# Side-chain swaps in a minibinder for an Xcc1710-like protein

The target was an Xcc1710-like domain-containing protein from Pseudomonadota, and its sequence may represent just one domain. The site took in a helix, the strands on either side and nearby loops. The binder was a helical miniprotein of 68 residues.

Target sequence: MKLHQTPRPTIPLITGFGDGYLQIGERRVTRSVLIGPGVLREDWGRSALAQLTSDDFADIVAMQVQILLLGTGPNQQFPHPSLLRTLIAAGIGVEVMDTLAAARTYNILVAEGRAVAAALLLPDAAP

Starting binder: GVVRFSEREDLRIALRSALERLAARHPRIGDREIERLEREVAREAKRGASPAEQLDIAREVAREFLAQ

Predicted structure:
Amino acid sequence: MKLHQTPRPTIPLITGFGDGYLQIGERRVTRSVLIGPGVLREDWGRSALAQLTSDDFADIVAMQVQILLLGTGPNQQFPHPSLLRTLIAAGIGVEVMDTLAAARTYNILVAEGRAVAAALLLPDAAP
Amino acid sequence: GVVRFSEREDLRIALRSALERLAARHPRIGDREIERLEREVAREAKRGASPAEQLDIAREVAREFLAQ
Repeated sequence: MKLHQTPRPTIPLITGFGDGYLQIGERRVTRSVLIGPGVLREDWGRSALAQLTSDDFADIVAMQVQILLLGTGPNQQFPHPSLLRTLIAAGIGVEVMDTLAAARTYNILVAEGRAVAAALLLPDAAP
Repeated sequence: GVVRFSEREDLRIALRSALERLAARHPRIGDREIERLEREVAREAKRGASPAEQLDIAREVAREFLAQ
């Protein structure tokens, strides 16, 4: 008997990067992205930290991860505390760093089965 | 094109990033303290700590340093 099985979405790994993009599996992702257990949202967030609101993080609470890695673009930036209040109230540890450092940390934690999400900001590509 | 991540380089960069984020908030931590913390993590790695465990150790060691 041949079983036809649709696997549940696995947690993709971030395998590399290039100019203006992250390589996630076989995809080149050029826009800000939310990634984690069963989630890959290429339409997440905005192109810059200053544009995010608490609503952008509402879906992350539902993922019930222990850690959120917030990648703030090419350089680390500091979010307003109010932006993170909902995550902290839900018991989610938030680590803020530049996007590539967040991607590398994400891979390490995911590879060892940690419950982690990454919200990775990518700036808009120059015309 | 694409620059591929590697497990060794990822771990090195992630560990240093974790320690440097701590130093950015605490002026008592400079390069010498970061190098000491990195050596402590490396010692635990030789005892068999996994990459994620090494990140846990880096954050724990940094926290203990700041509590002094």

All structures and binding effects here came from modelling, and none should be taken as an experimental finding. A script chose the swaps, and each candidate was built on the current lead, the best design up to that point.

## V3->I, F5->S and A52->K

In the binder's opening loop, V3 made a backbone hydrogen bond with target F17, while F5 nestled among I14 to F17, A103 and R104. On the binder's third helix, A52 touched target E112 and hydrogen-bonded to it through its backbone.

This variant was predicted to bind more weakly than the start. It could not be placed reliably on the target. Losing the F5 ring was a plausible cause, though no swap was isolated.

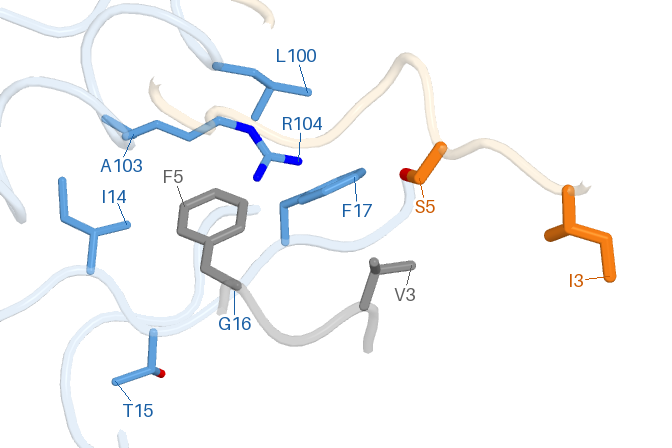
F5->S and V3->I overlaid on the earlier pose near target I14 to F17 and R104, with old side chains gray, new ones orange and target residues blue. Throughout, dashed lines are the polar contacts of just the one model drawn; the text goes by what most predictions agree on, which may be fewer bonds.

## P51->K

Binder P51 began the third helix and rested against target E112. Here the swap lowered predicted binding, and the pose became uncertain. Lysine might seem a natural partner for glutamate, but proline's rigidity at the helix start may have mattered more.

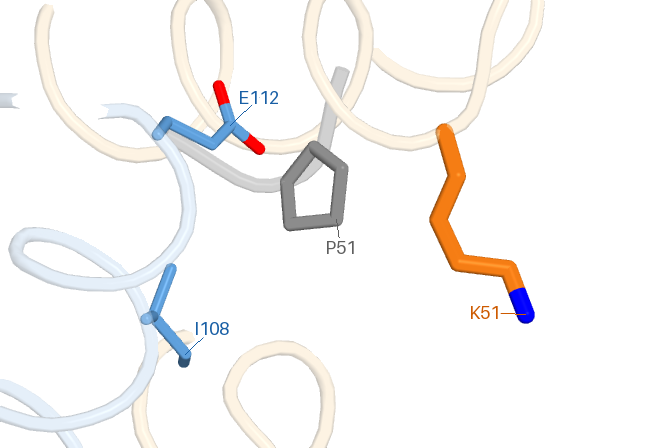
P51->K overlaid on the earlier pose, beside target I108 and E112.

## V2->Y, F5->W and L55->F

Binder V2 touched target G16 and Y21, F5 occupied its pocket between strand and helix, and L55 met target I108. Together, these larger aromatics appeared unfavorable to modelled binding. No dependable pose emerged, so crowding was only a guess.

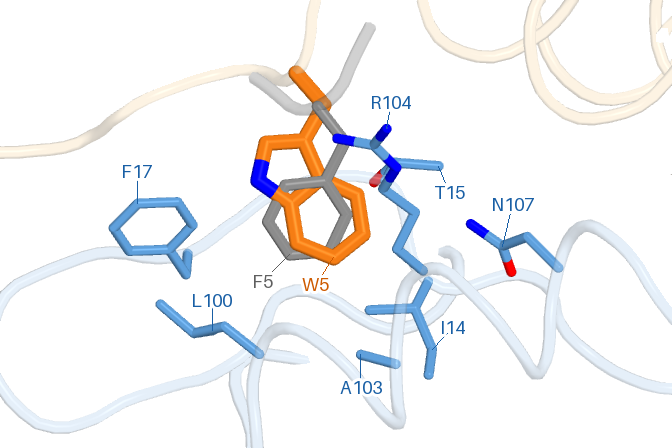
F5->W among target I14, F17, A103 and R104.

## V3->I, I13->N and S50->Y

Binder V3 lay on target F17, I13 in the first helix leaned on R104, and loop residue S50 hydrogen-bonded to E112. The variant was computed to be a weaker binder than the current lead. Its placement was unresolved, although tyrosine could hardly have copied serine's short reach to E112.

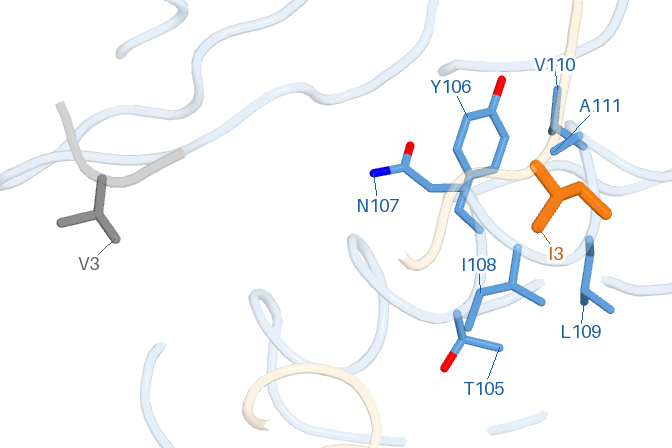
V3->I overlaid on the earlier pose, with target T105 to A111.

## D10->G, R21->I and A52->K

Binder D10 formed a salt bridge with target R104. R21 formed another with E95 and touched Q76 and M97, while A52 sat against E112.

Here the swaps reduced predicted binding, so the starting design remained the lead. The model found no convincing pose. Removing both bridges could have hurt, as could helix-loosening glycine or the longer side chain at 52.

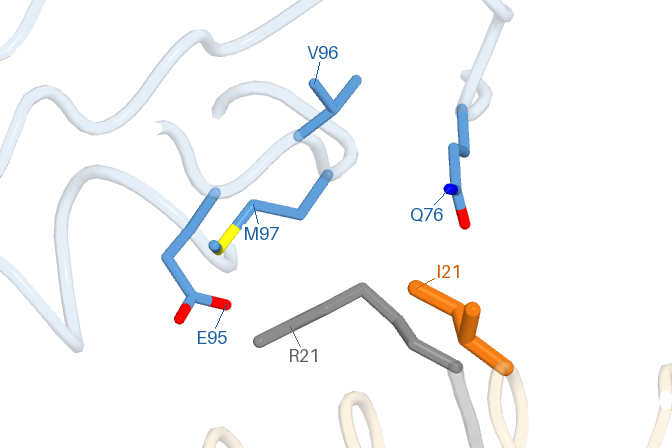
R21->I overlaid on the earlier pose, near target Q76, E95 and M97.

## S17->A and A18->I

In the binder's first helix, S17 only grazed target M97 and A101, and A18 had no lasting target contact. The pair proved favorable to predicted binding and was carried forward.

A17 now rested on M97, while I18 brushed E95 and M97. Other contacts appeared too: binder I13 with target A101, A24 with F78, and L55 with L109. A less polar face probably seated the helix better against methionine, though the credit could not be divided.

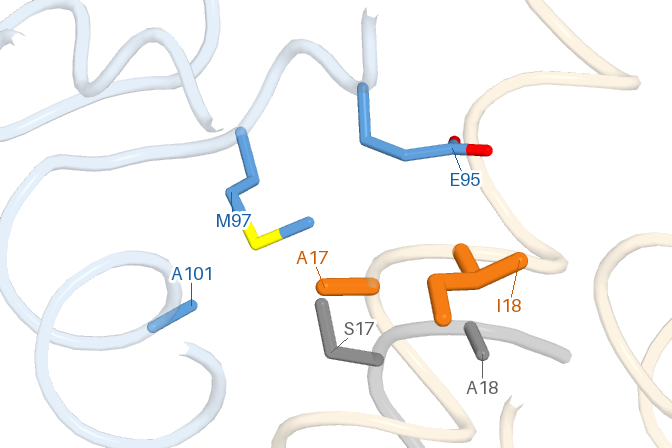
S17->A and A18->I facing target E95, M97 and A101.

## E7->P

Binder E7, at the start of the first helix, made no steady contact with the target. The proline variant was predicted to bind more strongly and became the current lead.

P7 made no steady contact either, so contacts did not explain the gain. Proline can suit a helix's first turn and may have steadied the neighboring loop.

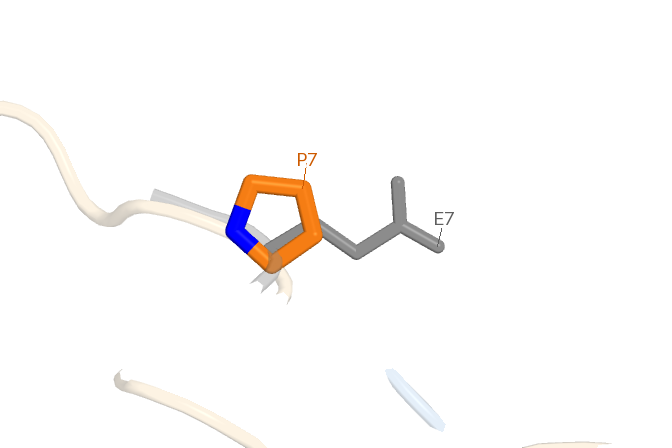
E7->P, with no target residue near enough to draw.

## V3->F and F5->T

Binder V3 paired its backbone with target F17, and F5 bridged the target's strand and helix. Here the swaps sharply lowered predicted binding.

F3 spread over G16, F17 and G18 but lost the backbone hydrogen bond. T5 kept only F17, giving up the other pocket contacts and a backbone bond to T15. A ring at 3 apparently could not stand in for one at 5.

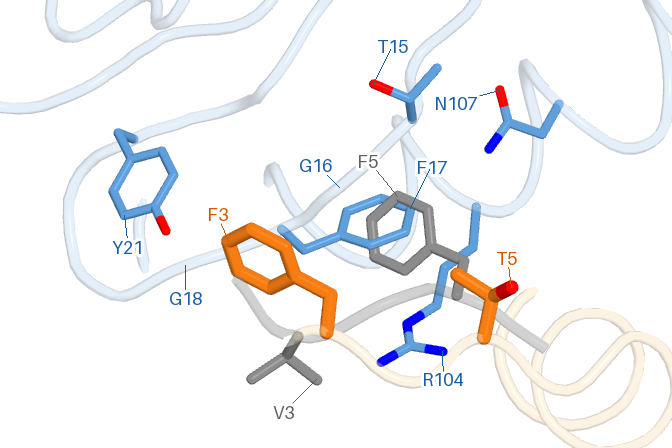
F5->T and V3->F beside target T15 to G18 and R104.

## F5->Y and A52->R

Binder F5 reached target I14, F17 and A103, among others, and A52 fitted close against E112. In the model, this pair was strongly unfavorable to binding, and no trustworthy pose was found. A hydroxyl in a greasy pocket or a long arginine in alanine's space could each have been responsible.

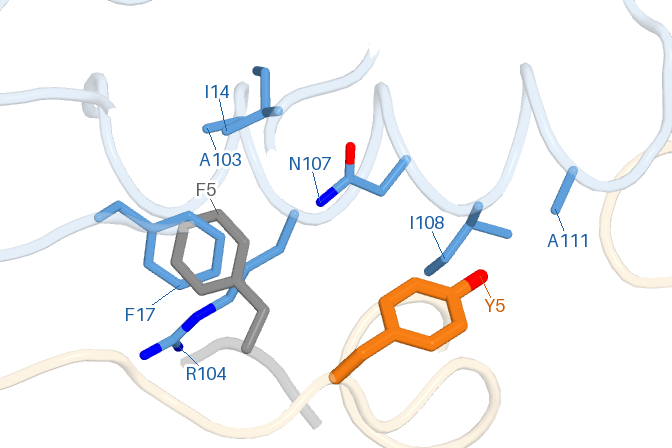
F5->Y among target I14, F17, A103, R104 and N107.

## R21->S

In the current lead, binder R21 formed a salt bridge with target E95 and a hydrogen bond to the V94 backbone. The serine variant was predicted to be the stronger binder, and the swap was kept.

S21 lay against E95 and V96, hydrogen-bonding to E95 and the V96 backbone. Binder R25 took over the bond to V94, while D10 lost touch with target I108. A short polar side chain probably let the helix approach this strand closely enough to outweigh the lost bridge.

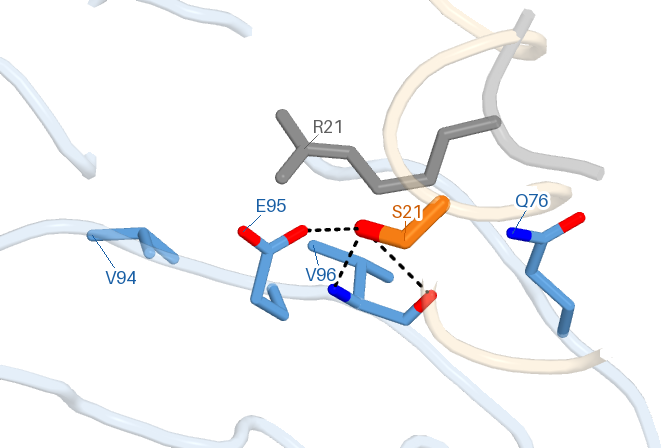
R21->S beside target Q76, V94, E95 and V96.

## E20->R, A24->H and R47->P

Binder E20 had a backbone hydrogen bond to target Q76, A24 touched F78 just beyond the first helix, and loop residue R47 had no stable partner. Here the swaps raised predicted binding, and all three entered the lead.

R20 kept the Q76 bond, H24 reached both F78 and V96, and P47 stayed clear of the target. Binder A23 also met F78, while R25 lost its contacts with F78 and V94. Histidine's broader surface may have helped, as may a stiffer loop at 47.

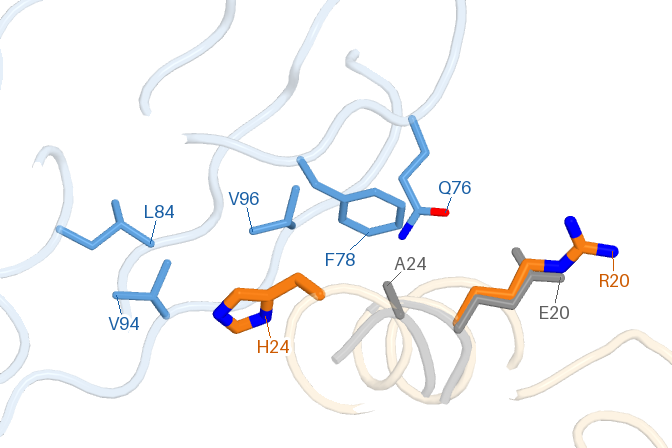
A24->H and E20->R near target Q76, F78 and V96.

## R20->L and R59->I

Binder R20 held the backbone bond to target Q76. R59, on the third helix, touched I67 and formed a salt bridge with E95.

These swaps appeared highly unfavorable to computed binding, leaving the pose in doubt. Isoleucine could not balance the charge of E95, a likely cost, though L20 may have contributed.

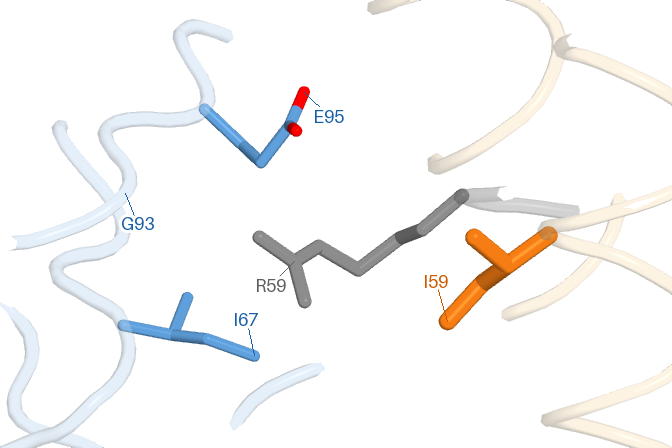
R59->I near target I67, G93 and E95.

## S21->F

Binder S21 hydrogen-bonded to target E95 and the V96 backbone. The phenylalanine variant was predicted to bind far more weakly than the current lead. It had no reliable pose, but the ring lacked serine's hydroxyl and was probably too large for this close approach.

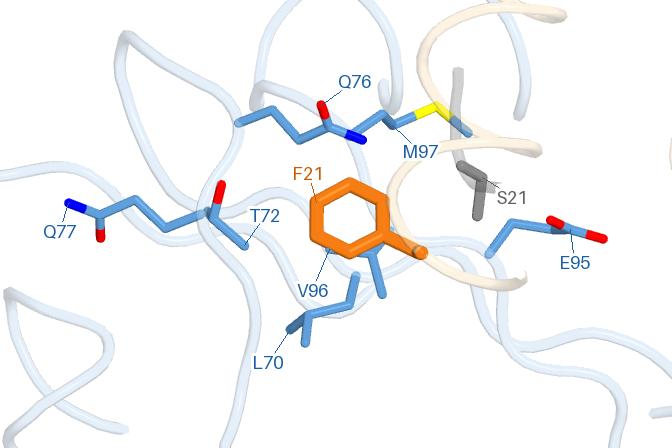
S21->F overlaid on the earlier pose, near target Q76, E95, V96 and M97.

## S50->D and A52->H

Binder S50 and the backbone of A52 both hydrogen-bonded to target E112. Here the swaps cut predicted binding steeply, and the model could not settle on a placement. Aspartate would have set a negative charge beside the glutamate, and histidine may have crowded it.

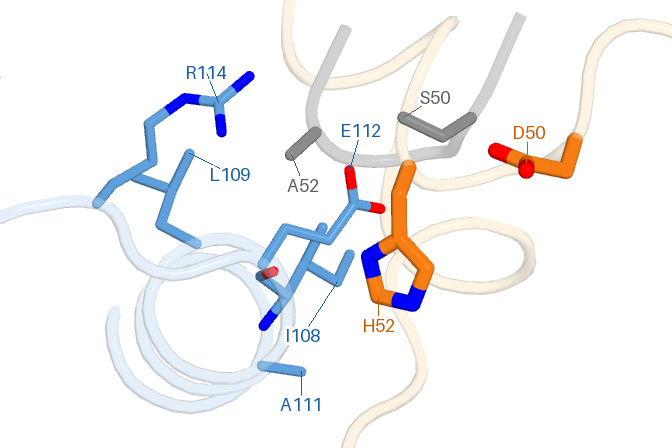
A52->H and S50->D overlaid on the earlier pose, around target L109, E112 and R114.

## I13->D and E40->R

Binder I13 touched target A101 and R104, whereas E40, on the second helix, had no consistent target contact. The combination favored predicted binding and became the current lead.

D13 kept both contacts and added a salt bridge with R104, despite lying near the like-charged target D98. R40 found no partner. Binder V3 and F5 gained contact with target L100, while R59 drew near target R114, another like charge. The R20 bond to Q76, the S21 bond to E95 and the A23 contact with F78 disappeared. The new bridge was a plausible source of the gain, but R40 was never tested separately.

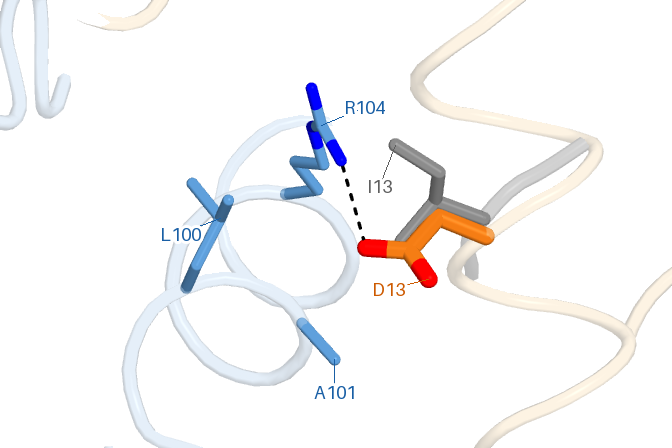
I13->D beside target L100, A101 and R104.

## V2->E and H24->Q

Binder V2 only skimmed target F17, G18 and Y21, and H24 lay on F78. This variant's predicted binding was about the same as the current lead's, and it was not adopted.

E2 skimmed the same residues and Q24 still touched F78. Both positions seemed to allow some latitude, perhaps because they sat at the rim.

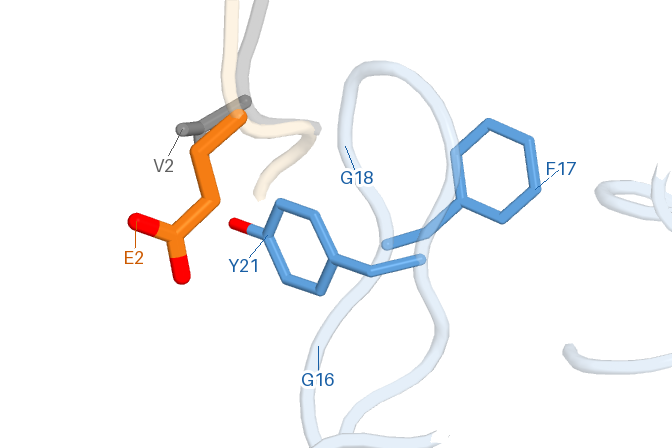
V2->E near target G16, F17, G18 and Y21.

## V3->E, R20->K and S21->G

Binder V3 touched target F17 and L100, R20 grazed Q76 and F78, and S21 sat against E95 and V96. Here the swaps greatly lowered predicted binding.

E3 kept its backbone bond to F17 but lost L100, and K20 just brushed Q76. G21 left the strand, along with the V96 hydrogen bond, and only grazed Q76 and F78. Binder F5 also lost target L100, and D13 lost A101. A charge beside a hydrophobic patch and the missing serine were both credible causes.

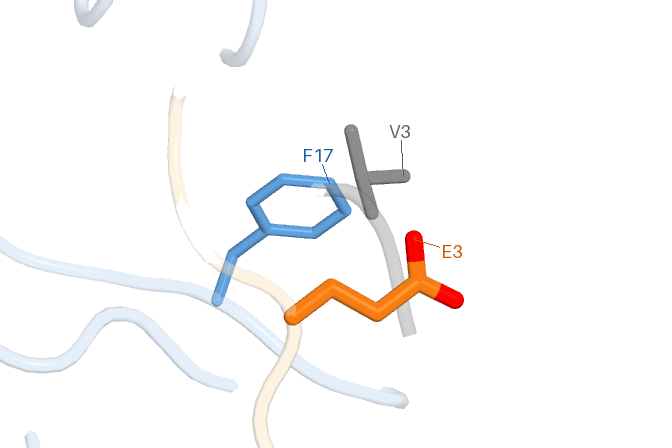
V3->E beside target F17, with the old binder laid onto the new pose.

## A14->V and A52->F

Binder A14 faced target T105, and A52 held its backbone bond to E112. Enlarging both was very unfavorable to modelled binding.

V14 touched R104, T105 and I108, while F52 traded E112 for L109 and R114. Binder V2 settled onto target G16 and F17, and F5 regained a backbone bond to T15. However, V3 and F5 lost L100, and L11 lost I108. The extra bulk probably shifted the binder, so the new contacts came at the expense of more useful ones.

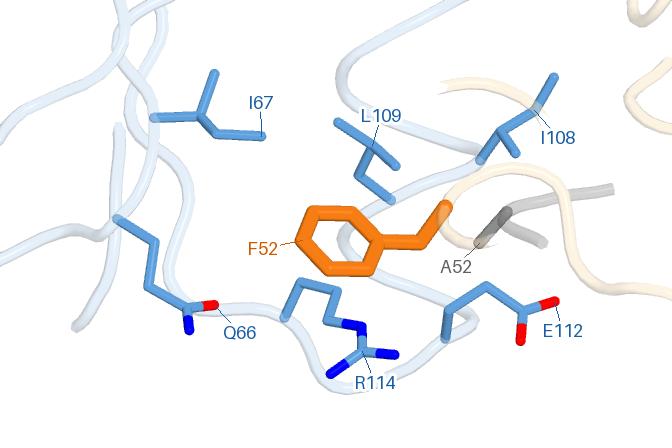
A52->F near target I108, L109, E112 and R114.

## L11->F, I18->Q and L55->V

Binder L11 touched target I108, I18 lay against E95, and L55 covered I108 and L109. This variant was expected to be a much weaker binder than the current lead. Its pose was undetermined, though resizing both leucines may have spoiled the fit around I108.

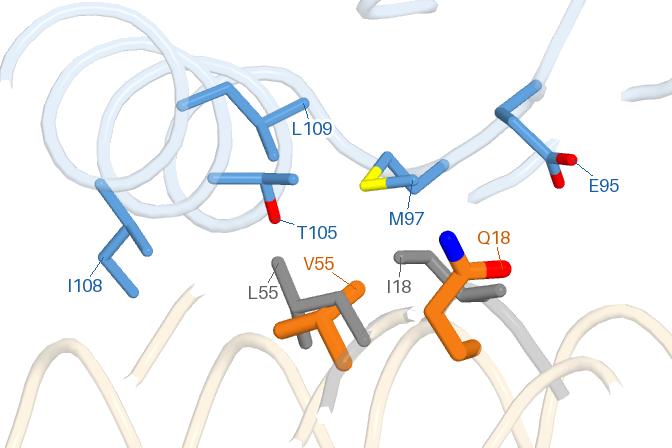
I18->Q and L55->V near target E95, M97, I108 and L109.

## What the predictions favor at this site

The best design was the lead reached with I13->D and E40->R, which also carried E7->P, S17->A, A18->I, E20->R, R21->S, A24->H and R47->P. It had a confidently modelled interface and far better predicted binding than the start.

Final binder: GVVRFSPREDLRDALRAILRSLAHRHPRIGDREIERLERRVAREAKPGASPAEQLDIAREVAREFLAQ

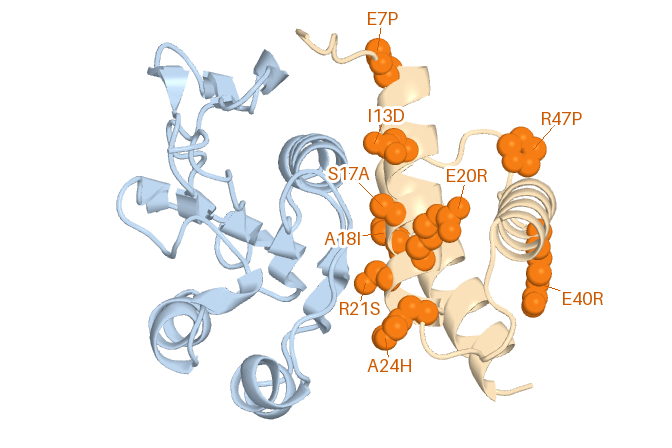
The whole final complex, with the target pale blue, the binder pale orange and side chains that differ from the start shown as orange spheres.

The predictions favored a snug hydrophobic center. Binder V3 paired with target F17, phenylalanine at 5 filled the pocket between that strand and the helix, and leucines at 11 and 55 covered I108. Every candidate that replaced F5 fared worse, although always with other swaps present.

Small side chains suited the close approaches: binder A14 against target T105, A17 against M97 and S21 against the V96 backbone. Around target E112, the favored arrangement was S50 and the A52 backbone as hydrogen-bond partners, with proline between them. Charges were best matched, with binder D10 and D13 facing target R104, D56 facing R114 and R59 facing E95. Proline at 7 helped without a steady target contact.

The swaps to avoid, on these predictions, were an aromatic ring at 21 and lysine at 51. Evidence from combined swaps also argued against bulk at 52, an acid at 3 or 50, and losing the positive charge at 59.